# Fitting a nanobody to an Immunity protein 35 domain-containing protein

The site on this Immunity protein 35 domain-containing protein mixes oily and charged side chains on a largely helical surface. A nanobody must cover it while paying for any water it strips from polar groups. Changes in binding here are predictions rather than measurements, and the structures are computed too.

Target sequence: MDQDIVMRARVMLLSANRRVVRGVEGLWIYRILTRVEPEAYGSKLAYVLVEASTSPLVRDLPERRMALLDEAVAVATALSPANPFRDKVLARALAAKRRELEGPPSAS

Starting nanobody: EVQLVESGGGLVQAGGSLRLFCAASGFTLSSYVMAWLRQAPGKRREWVALIFPSGNTLYADSVKDRFTISRDNAKNTVSLQMNSLKPEDTAIYFCARYLLTWIDLWGQGTQVTVSS

Co-folded model of the target and the binder:
């Protein structure tokens, strides 16, 4: 099961013919692939996790938004310091998490 | 007020075919990842097939090439065509909606029994 789903995720990625598959499909694909090749896909997983936290589907679900952001920080933190995308995706995930914890701006 | 209702289960002989249907109400099912899962007696619930909003599909190894998940947007339904059925396919089959990557809505389940 795990080997076939990894192979199917690779086929879906190739069929998309895009640098980054976005949205819910990207989220599923990059979670599967990051488990077996974290350095190759972890930065894309972190990116799509932060994007997913802004989805209308979780607008009223602050616990779900925070869970997505926590995973994004964890995935980005686990990347090697030598990974050229690590610092960028980590900074983006931390900024999104900070905004979530602050809530609406007080100056509004 | 949102619901999933399965139908089409029953008794079928090994080698036979059966088609399950899942009707969604209260939401547009094509905007979600939809899935079929199953639970055999004494076993944990396992996923069987899913379909993405894009139309892409994933299958468990145990049902690959025998089962087909499909979606009818006009009827707001998802279905599972089950061919070459085996006694080990005997289970309660559930339709489920994923909210991103979490199931947040289940159907009641429909029994499929495959006799030898």
């Amino acid at each position: 099961m795990d080997q076939d789903i990894v192979m199917r995720a690779r086929v879906m990625l190739l069929s998309a013919n895009r640098r980054v598959v976005r949205g819910v499909e990207g989220l599923w694909i990059y979670r599967i692939l990051t488990r077996v090749e974290p350095e190759a896909y972890g930065s894309k997983l972190a990116y799509v996790l932060v994007e997913a936290s802004t989805s209308p589907l979780v607008r009223d679900l602050p616990e779900r938004r925070m869970a997505l952001l926590d995973e994004a920080v964890a995935v980005a933190t686990a990347l090697s310091p030598a990974n050229p995308f690590r610092d960028k995706v980590l900074a983006r995930a931390l900024a999104a998490k900070r905004r979530e914890l602050e809530g609406p701006p007080s100056a509004s | 007020e949102v619901q999933l209702v399965e139908s089409g289960g029953g008794l079928v002989q090994a080698g036979g075919s059966l088609r399950l249907f899942c009707a969604a109400s209260g939401f547009t099912l094509s905007s979600y990842v939809m899935a079929w899962l199953r639970q055999a007696p004494g076993k944990r619930r396992e996923w069987v097939a899913l379909i993405f909003p894009s139309g892409n599909t994933l299958y468990a190894d145990s049902v690959k090439d025998r089962f087909t998940i499909s979606r009818d947007n006009a009827k707001n339904t998802v279905s599972l065509q089950m061919n070459s059925l085996k006694p080990e396919d005997t289970a309660i089959y559930f339709c489920a909606r994923y909210l991103l990557t979490w199931i947040d809505l289940w159907g009641q389940g429909t029994q499929v029994t495959v006799s030898s």

Both chains are numbered sequentially, without an antibody numbering scheme. Residues belong to the nanobody unless assigned to the target, and CDR1 to CDR3 are its binding loops. Each variant is compared with the parent sequence, the best design so far, which stays the same unless a variant is adopted.

1. What does Asn56Gly do in CDR2? It is predicted to be neutral. Asn56 lies against target Met12 and hydrogen-bonds to target Glu25, whereas glycine only grazes Met12. The bond seems dispensable, perhaps because water can replace it.

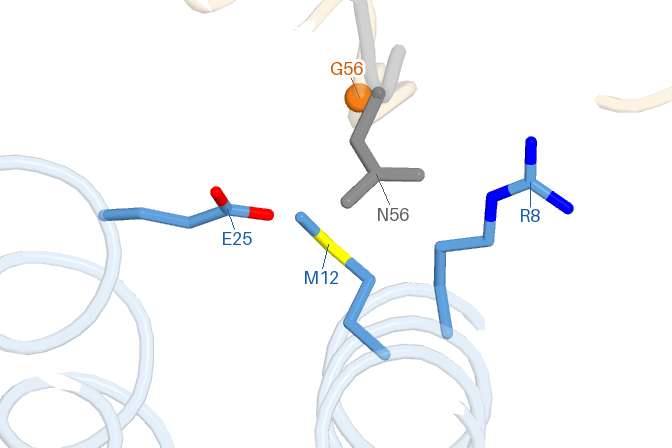
Asn56Gly near target Arg8, Met12 and Glu25, with the old side chain gray, the new residue orange and the target's residues blue. Each close-up shows one of several predicted models, with close polar atoms joined by dashes; a bond that most other predictions lack is treated as absent in the text.

2. How does Leu100Lys fare in CDR3? The prediction is strongly deleterious. Leu100 rests on target Leu57, and its backbone hydrogen-bonds to target Trp28. The variant has no reliable modelled pose, plausibly because lysine brings a charge into nonpolar surroundings.

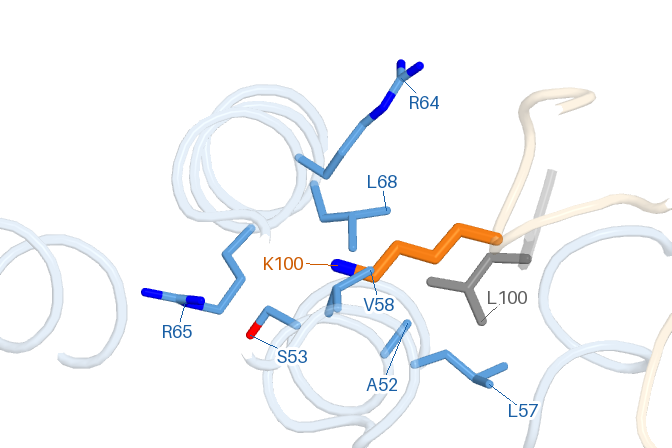
Leu100Lys, overlaid on the parent's pose, near target Ala52, Leu57, Val58 and Leu68.

3. What follows from Leu29Val and Tyr32Trp in CDR1 with Ile103Val in CDR3? The combination is predicted to be beneficial and becomes the parent sequence. Positions 29 and 103 make no steady contact before or after, and Trp32 only brushes target Leu57, where tyrosine packed. Elsewhere, Trp47 gains target Trp28 and Phe52 gains target Val24. The nanobody may sit differently, but no single edit can be credited.

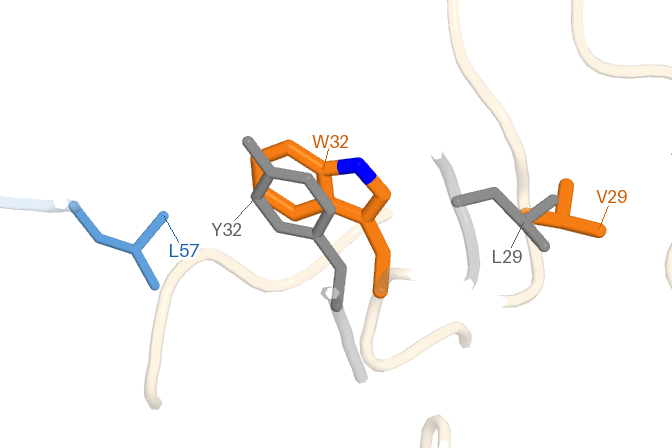
Tyr32Trp and Leu29Val, with target Leu57.

4. How do Tyr98Arg and Leu100Ile affect CDR3? Together they are predicted to be strongly deleterious. Arginine still meets target Trp28. Isoleucine keeps target Leu57 and adds Val24, Val58 and Leu68, but loses target Leu27 and the backbone bond to Trp28. Either the new charge or isoleucine's branching near the backbone could be responsible.

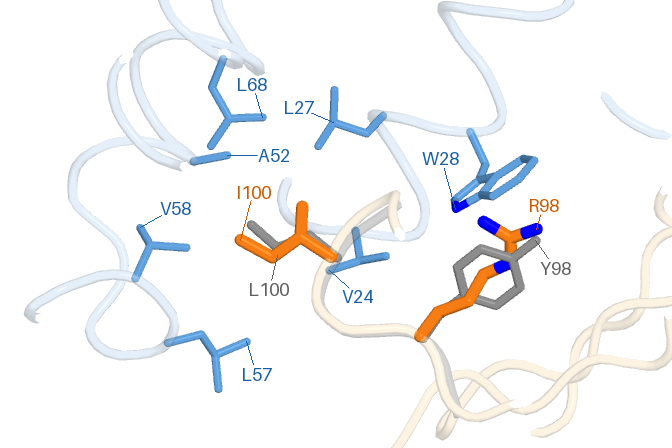
Leu100Ile and Tyr98Arg among target Val24, Leu27, Trp28 and Leu57.

5. What happens with Phe52Lys in CDR2 and Leu100Tyr and Trp102Glu in CDR3? A strongly deleterious effect is predicted, and the pose becomes uncertain. Phe52 had covered target Met12, Val24, Glu25 and Trp28, while Trp102 lay on target Val58, Arg64 and Leu68. Replacing both rings with charges probably sacrifices packing, and tyrosine's part is unknown.

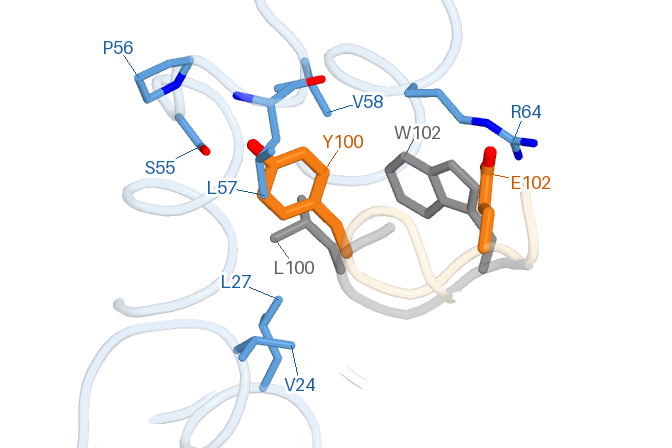
Leu100Tyr and Trp102Glu, overlaid on the parent's pose, near target Leu27, Leu57, Val58 and Arg64.

6. What about Val33Tyr in CDR1 with Tyr98Phe and Leu100Ile? These edits are predicted to be strongly deleterious. Tyr33 extends from target Val24 to Glu25 and Trp28, and Phe98 stays on target Trp28. However, Ile100 again loses target Leu27, and Ser54 loses its hydrogen bond to target Glu25. The larger ring at 33 may displace its neighbours, though no edit is isolated.

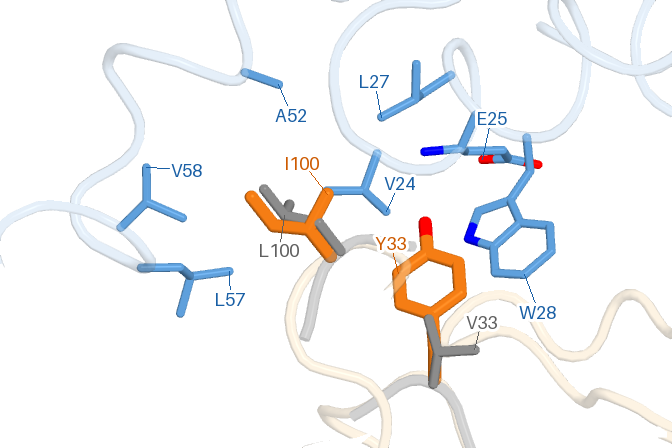
Leu100Ile and Val33Tyr among target Val24, Glu25, Trp28 and Leu57.

7. How does CDR2 respond to Asn56His and Tyr59Trp? The pair is neutral in the prediction. Histidine preserves asparagine's contacts with target Met12 and Glu25. Tyr59 hardly reached target Ile5, while Trp59 lies against target Arg8 and forms a backbone hydrogen bond with it, to no evident advantage.

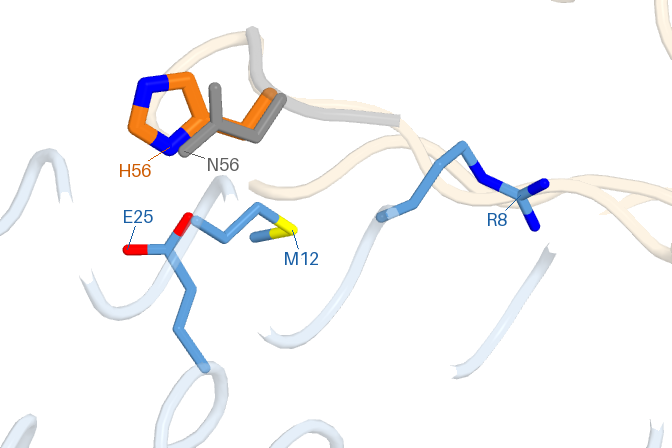
Asn56His beside target Arg8, Met12 and Glu25.

8. What does Tyr98Trp do alone? It is predicted to be deleterious. Both rings pack against target Trp28, so the contacts do not explain the loss. The larger indole may fit poorly among its present neighbours.

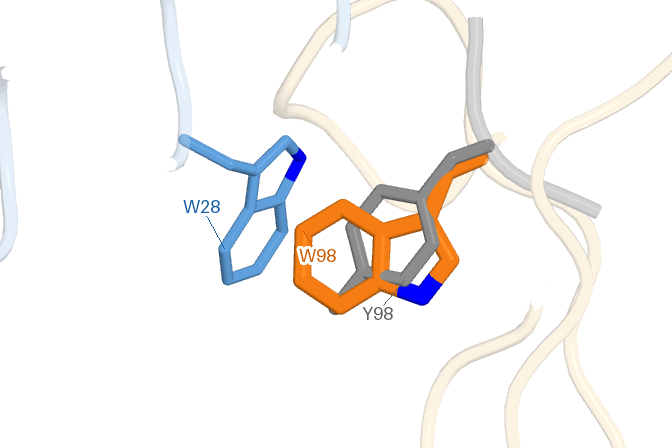
Tyr98Trp beside target Trp28.

9. What is the effect of Ser31Asp in CDR1? The predicted effect is neutral. Neither side chain touches the target consistently, so the added charge can presumably stay in water.

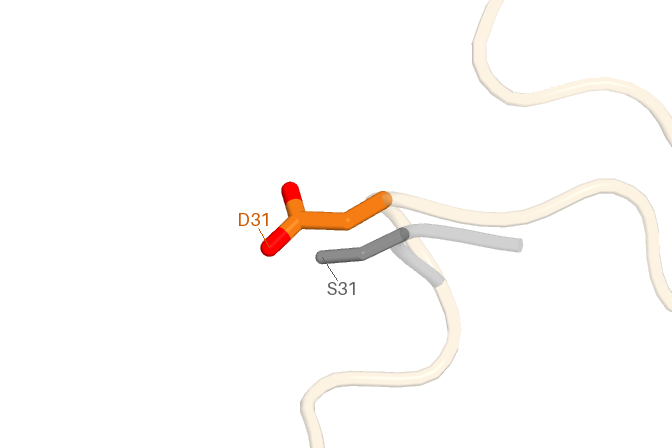
Ser31Asp, with no target residue close enough to draw.

10. How does Trp102Glu fare by itself? It is predicted to be strongly deleterious. Glutamate forms a salt bridge with target Arg64 but gives up tryptophan's packing on that residue and on target Val58 and Leu68. An ion pair apparently cannot repay the loss of this broad nonpolar contact.

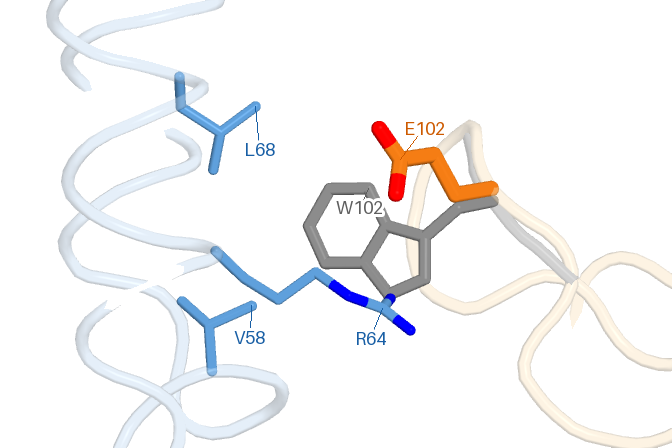
Trp102Glu near target Val58, Arg64 and Leu68.

11. What comes of Leu58Val in CDR2 with Tyr98Asp? The pair is predicted to be strongly deleterious, and no dependable pose emerges. Leu58 had touched target Arg8, Met12 and Trp28, and Tyr98 also lay on Trp28. Shortening one and charging the other may leave that target ring poorly covered.

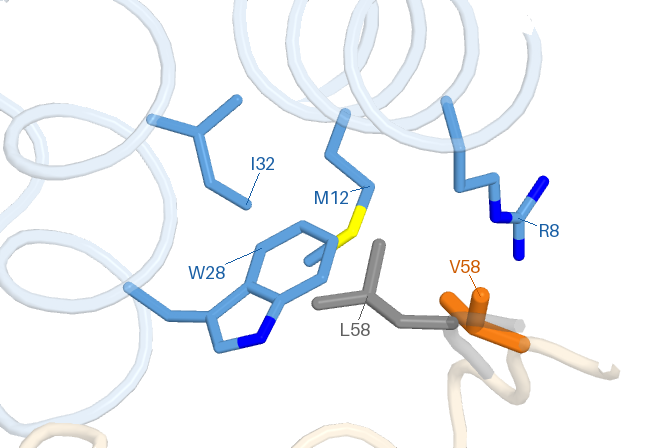
Leu58Val near target Arg8, Met12, Trp28 and Ile32.

12. What do Phe52Trp, Ser54Glu and Leu100Phe do together? The prediction is strongly deleterious, with the pose unresolved. Ser54 had hydrogen-bonded to target Glu25, which a glutamate could repel, and tryptophan may crowd the space Phe52 filled beside target Trp28. The effect of replacing Leu100, on target Leu27 and Leu57, cannot be separated.

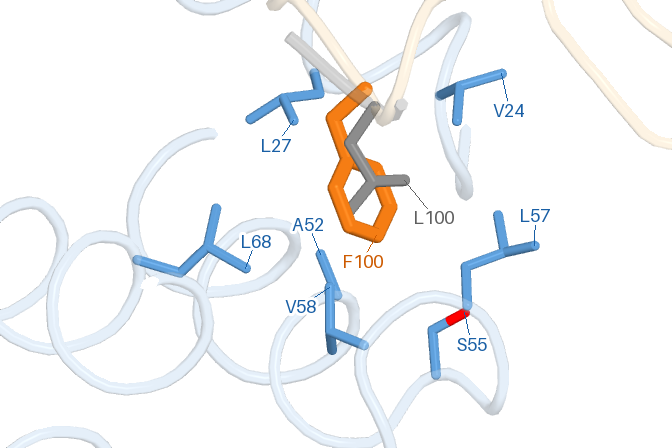
Leu100Phe among target Leu27, Ala52, Ser55 and Val58.

13. How does Thr57Ser affect CDR2? It is predicted to be neutral. Both residues make a backbone hydrogen bond with target Arg8, so threonine's methyl group seems unnecessary.

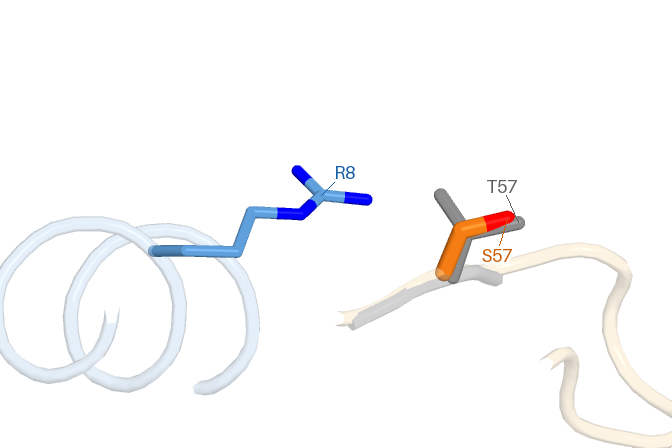
Thr57Ser beside target Arg8.

14. What results from Val33Thr with Tyr98Trp? The pair is predicted to be beneficial and is adopted as the parent sequence. Threonine keeps valine's contact with target Val24, and Trp98 now spans target Val24 and Trp28. Leu100 gains target Ala52 while losing its backbone bond to Trp28. Since Tyr98Trp alone was unfavorable in variant 8, Thr33 makes the difference here, perhaps by letting the indole settle differently.

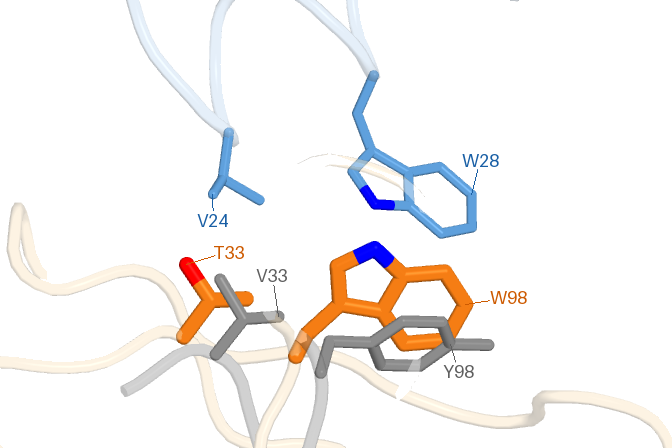
Tyr98Trp and Val33Thr beside target Val24 and Trp28.

15. What does Tyr59Gln do in CDR2? A neutral effect is predicted. Both side chains merely skim target Ile5, suggesting a tolerant position at the rim.

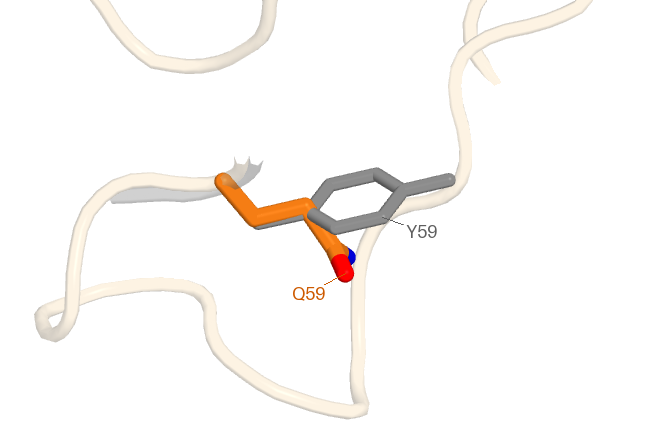
Tyr59Gln, with no target residue near enough to show.

16. How do Thr33Val and Trp102Phe fare? They are predicted to be strongly deleterious. Position 33 still touches target Val24. Phe102 keeps target Arg64 but trades Val58 for Ala67 and Leu68, and Thr57 loses its backbone bond to target Arg8. Restoring valine recreates the unfavorable pairing of variant 8, so the smaller ring cannot take all the blame.

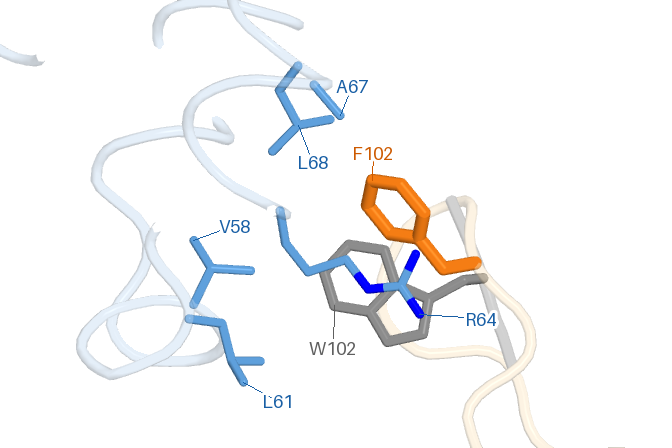
Trp102Phe among target Val58, Arg64, Ala67 and Leu68.

17. What does Leu100Phe do on its own? It is predicted to be beneficial, giving a new parent sequence. Phenylalanine keeps leucine's contacts with target Leu27 and Ala52 and reaches target Ser55 and Val58, while Thr101 and Trp102 gain target Leu68. The flat ring probably fills this hollow more fully. Its loss in variant 12 may reflect the accompanying edits or the earlier parent.

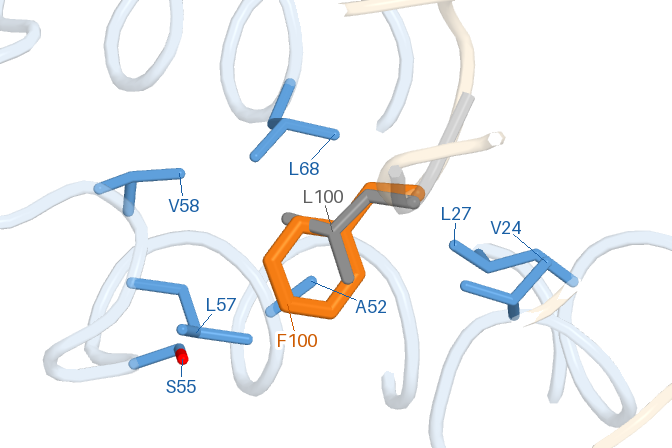
Leu100Phe with target Leu27, Ala52, Ser55 and Val58.

18. What follows from Leu50Asp and Phe52Leu in CDR2 with Thr101Gly in CDR3? The set is predicted to be strongly deleterious and has no trustworthy pose. Leu50 and Phe52 had flanked target Trp28, and Thr101 touched target Arg31 and Leu68. The new charge, smaller side chain and looser backbone could each contribute.

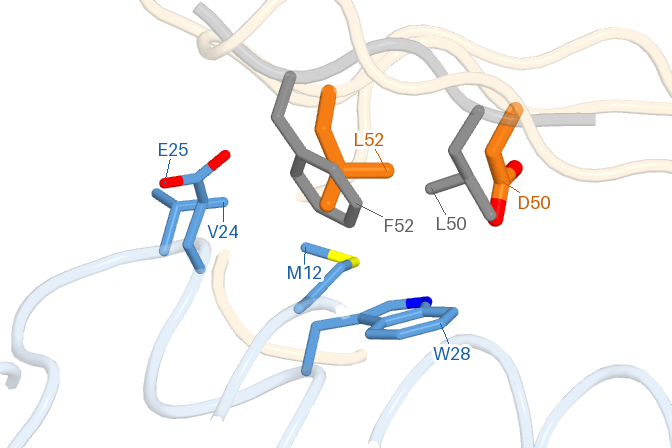
Phe52Leu and Leu50Asp near target Met12, Val24, Glu25 and Trp28.

The best design overall is variant 17, carrying Leu29Val, Tyr32Trp, Val33Thr, Tyr98Trp, Leu100Phe and Ile103Val. It is predicted to bind far better than the starting nanobody, with a confidently modelled interface.

Final nanobody: EVQLVESGGGLVQAGGSLRLFCAASGFTVSSWTMAWLRQAPGKRREWVALIFPSGNTLYADSVKDRFTISRDNAKNTVSLQMNSLKPEDTAIYFCARWLFTWVDLWGQGTQVTVSS

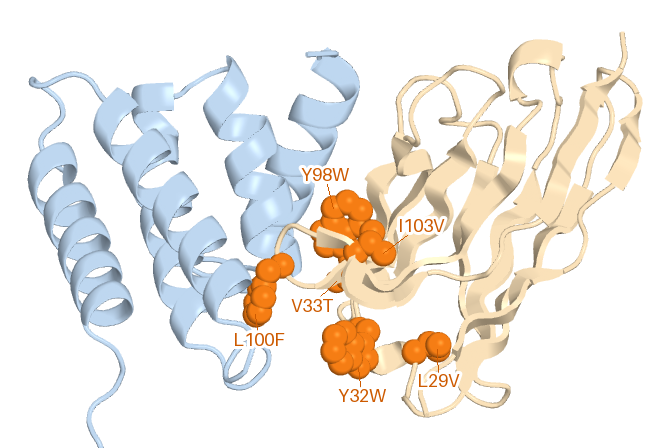
The whole final complex, with the target pale blue, the nanobody pale orange and side chains that differ from the start as orange spheres.

For this target, the predictions favor broad nonpolar packing. Trp47, Leu50, Phe52, Leu58 and Trp98 surround target Trp28, although Trp98 is favored only alongside the small Thr33 on target Val24. In CDR3, they favor phenylalanine at 100, against target Leu27, Ala52, Ser55 and Val58, and tryptophan at 102, over target Val58, Arg64 and Leu68. Trp32 and Leu99 cover target Leu57, and small, uncharged Ser54 hydrogen-bonds to target Glu25. Positions 31, 56, 57 and 59 tolerate the edits tried.

The predictions disfavor charge at 100 and 102, even when it creates a salt bridge. Charges at 50, 52, 54 and 98, tyrosine at 33 and isoleucine at 100 also look best avoided, though that evidence comes only from combined edits.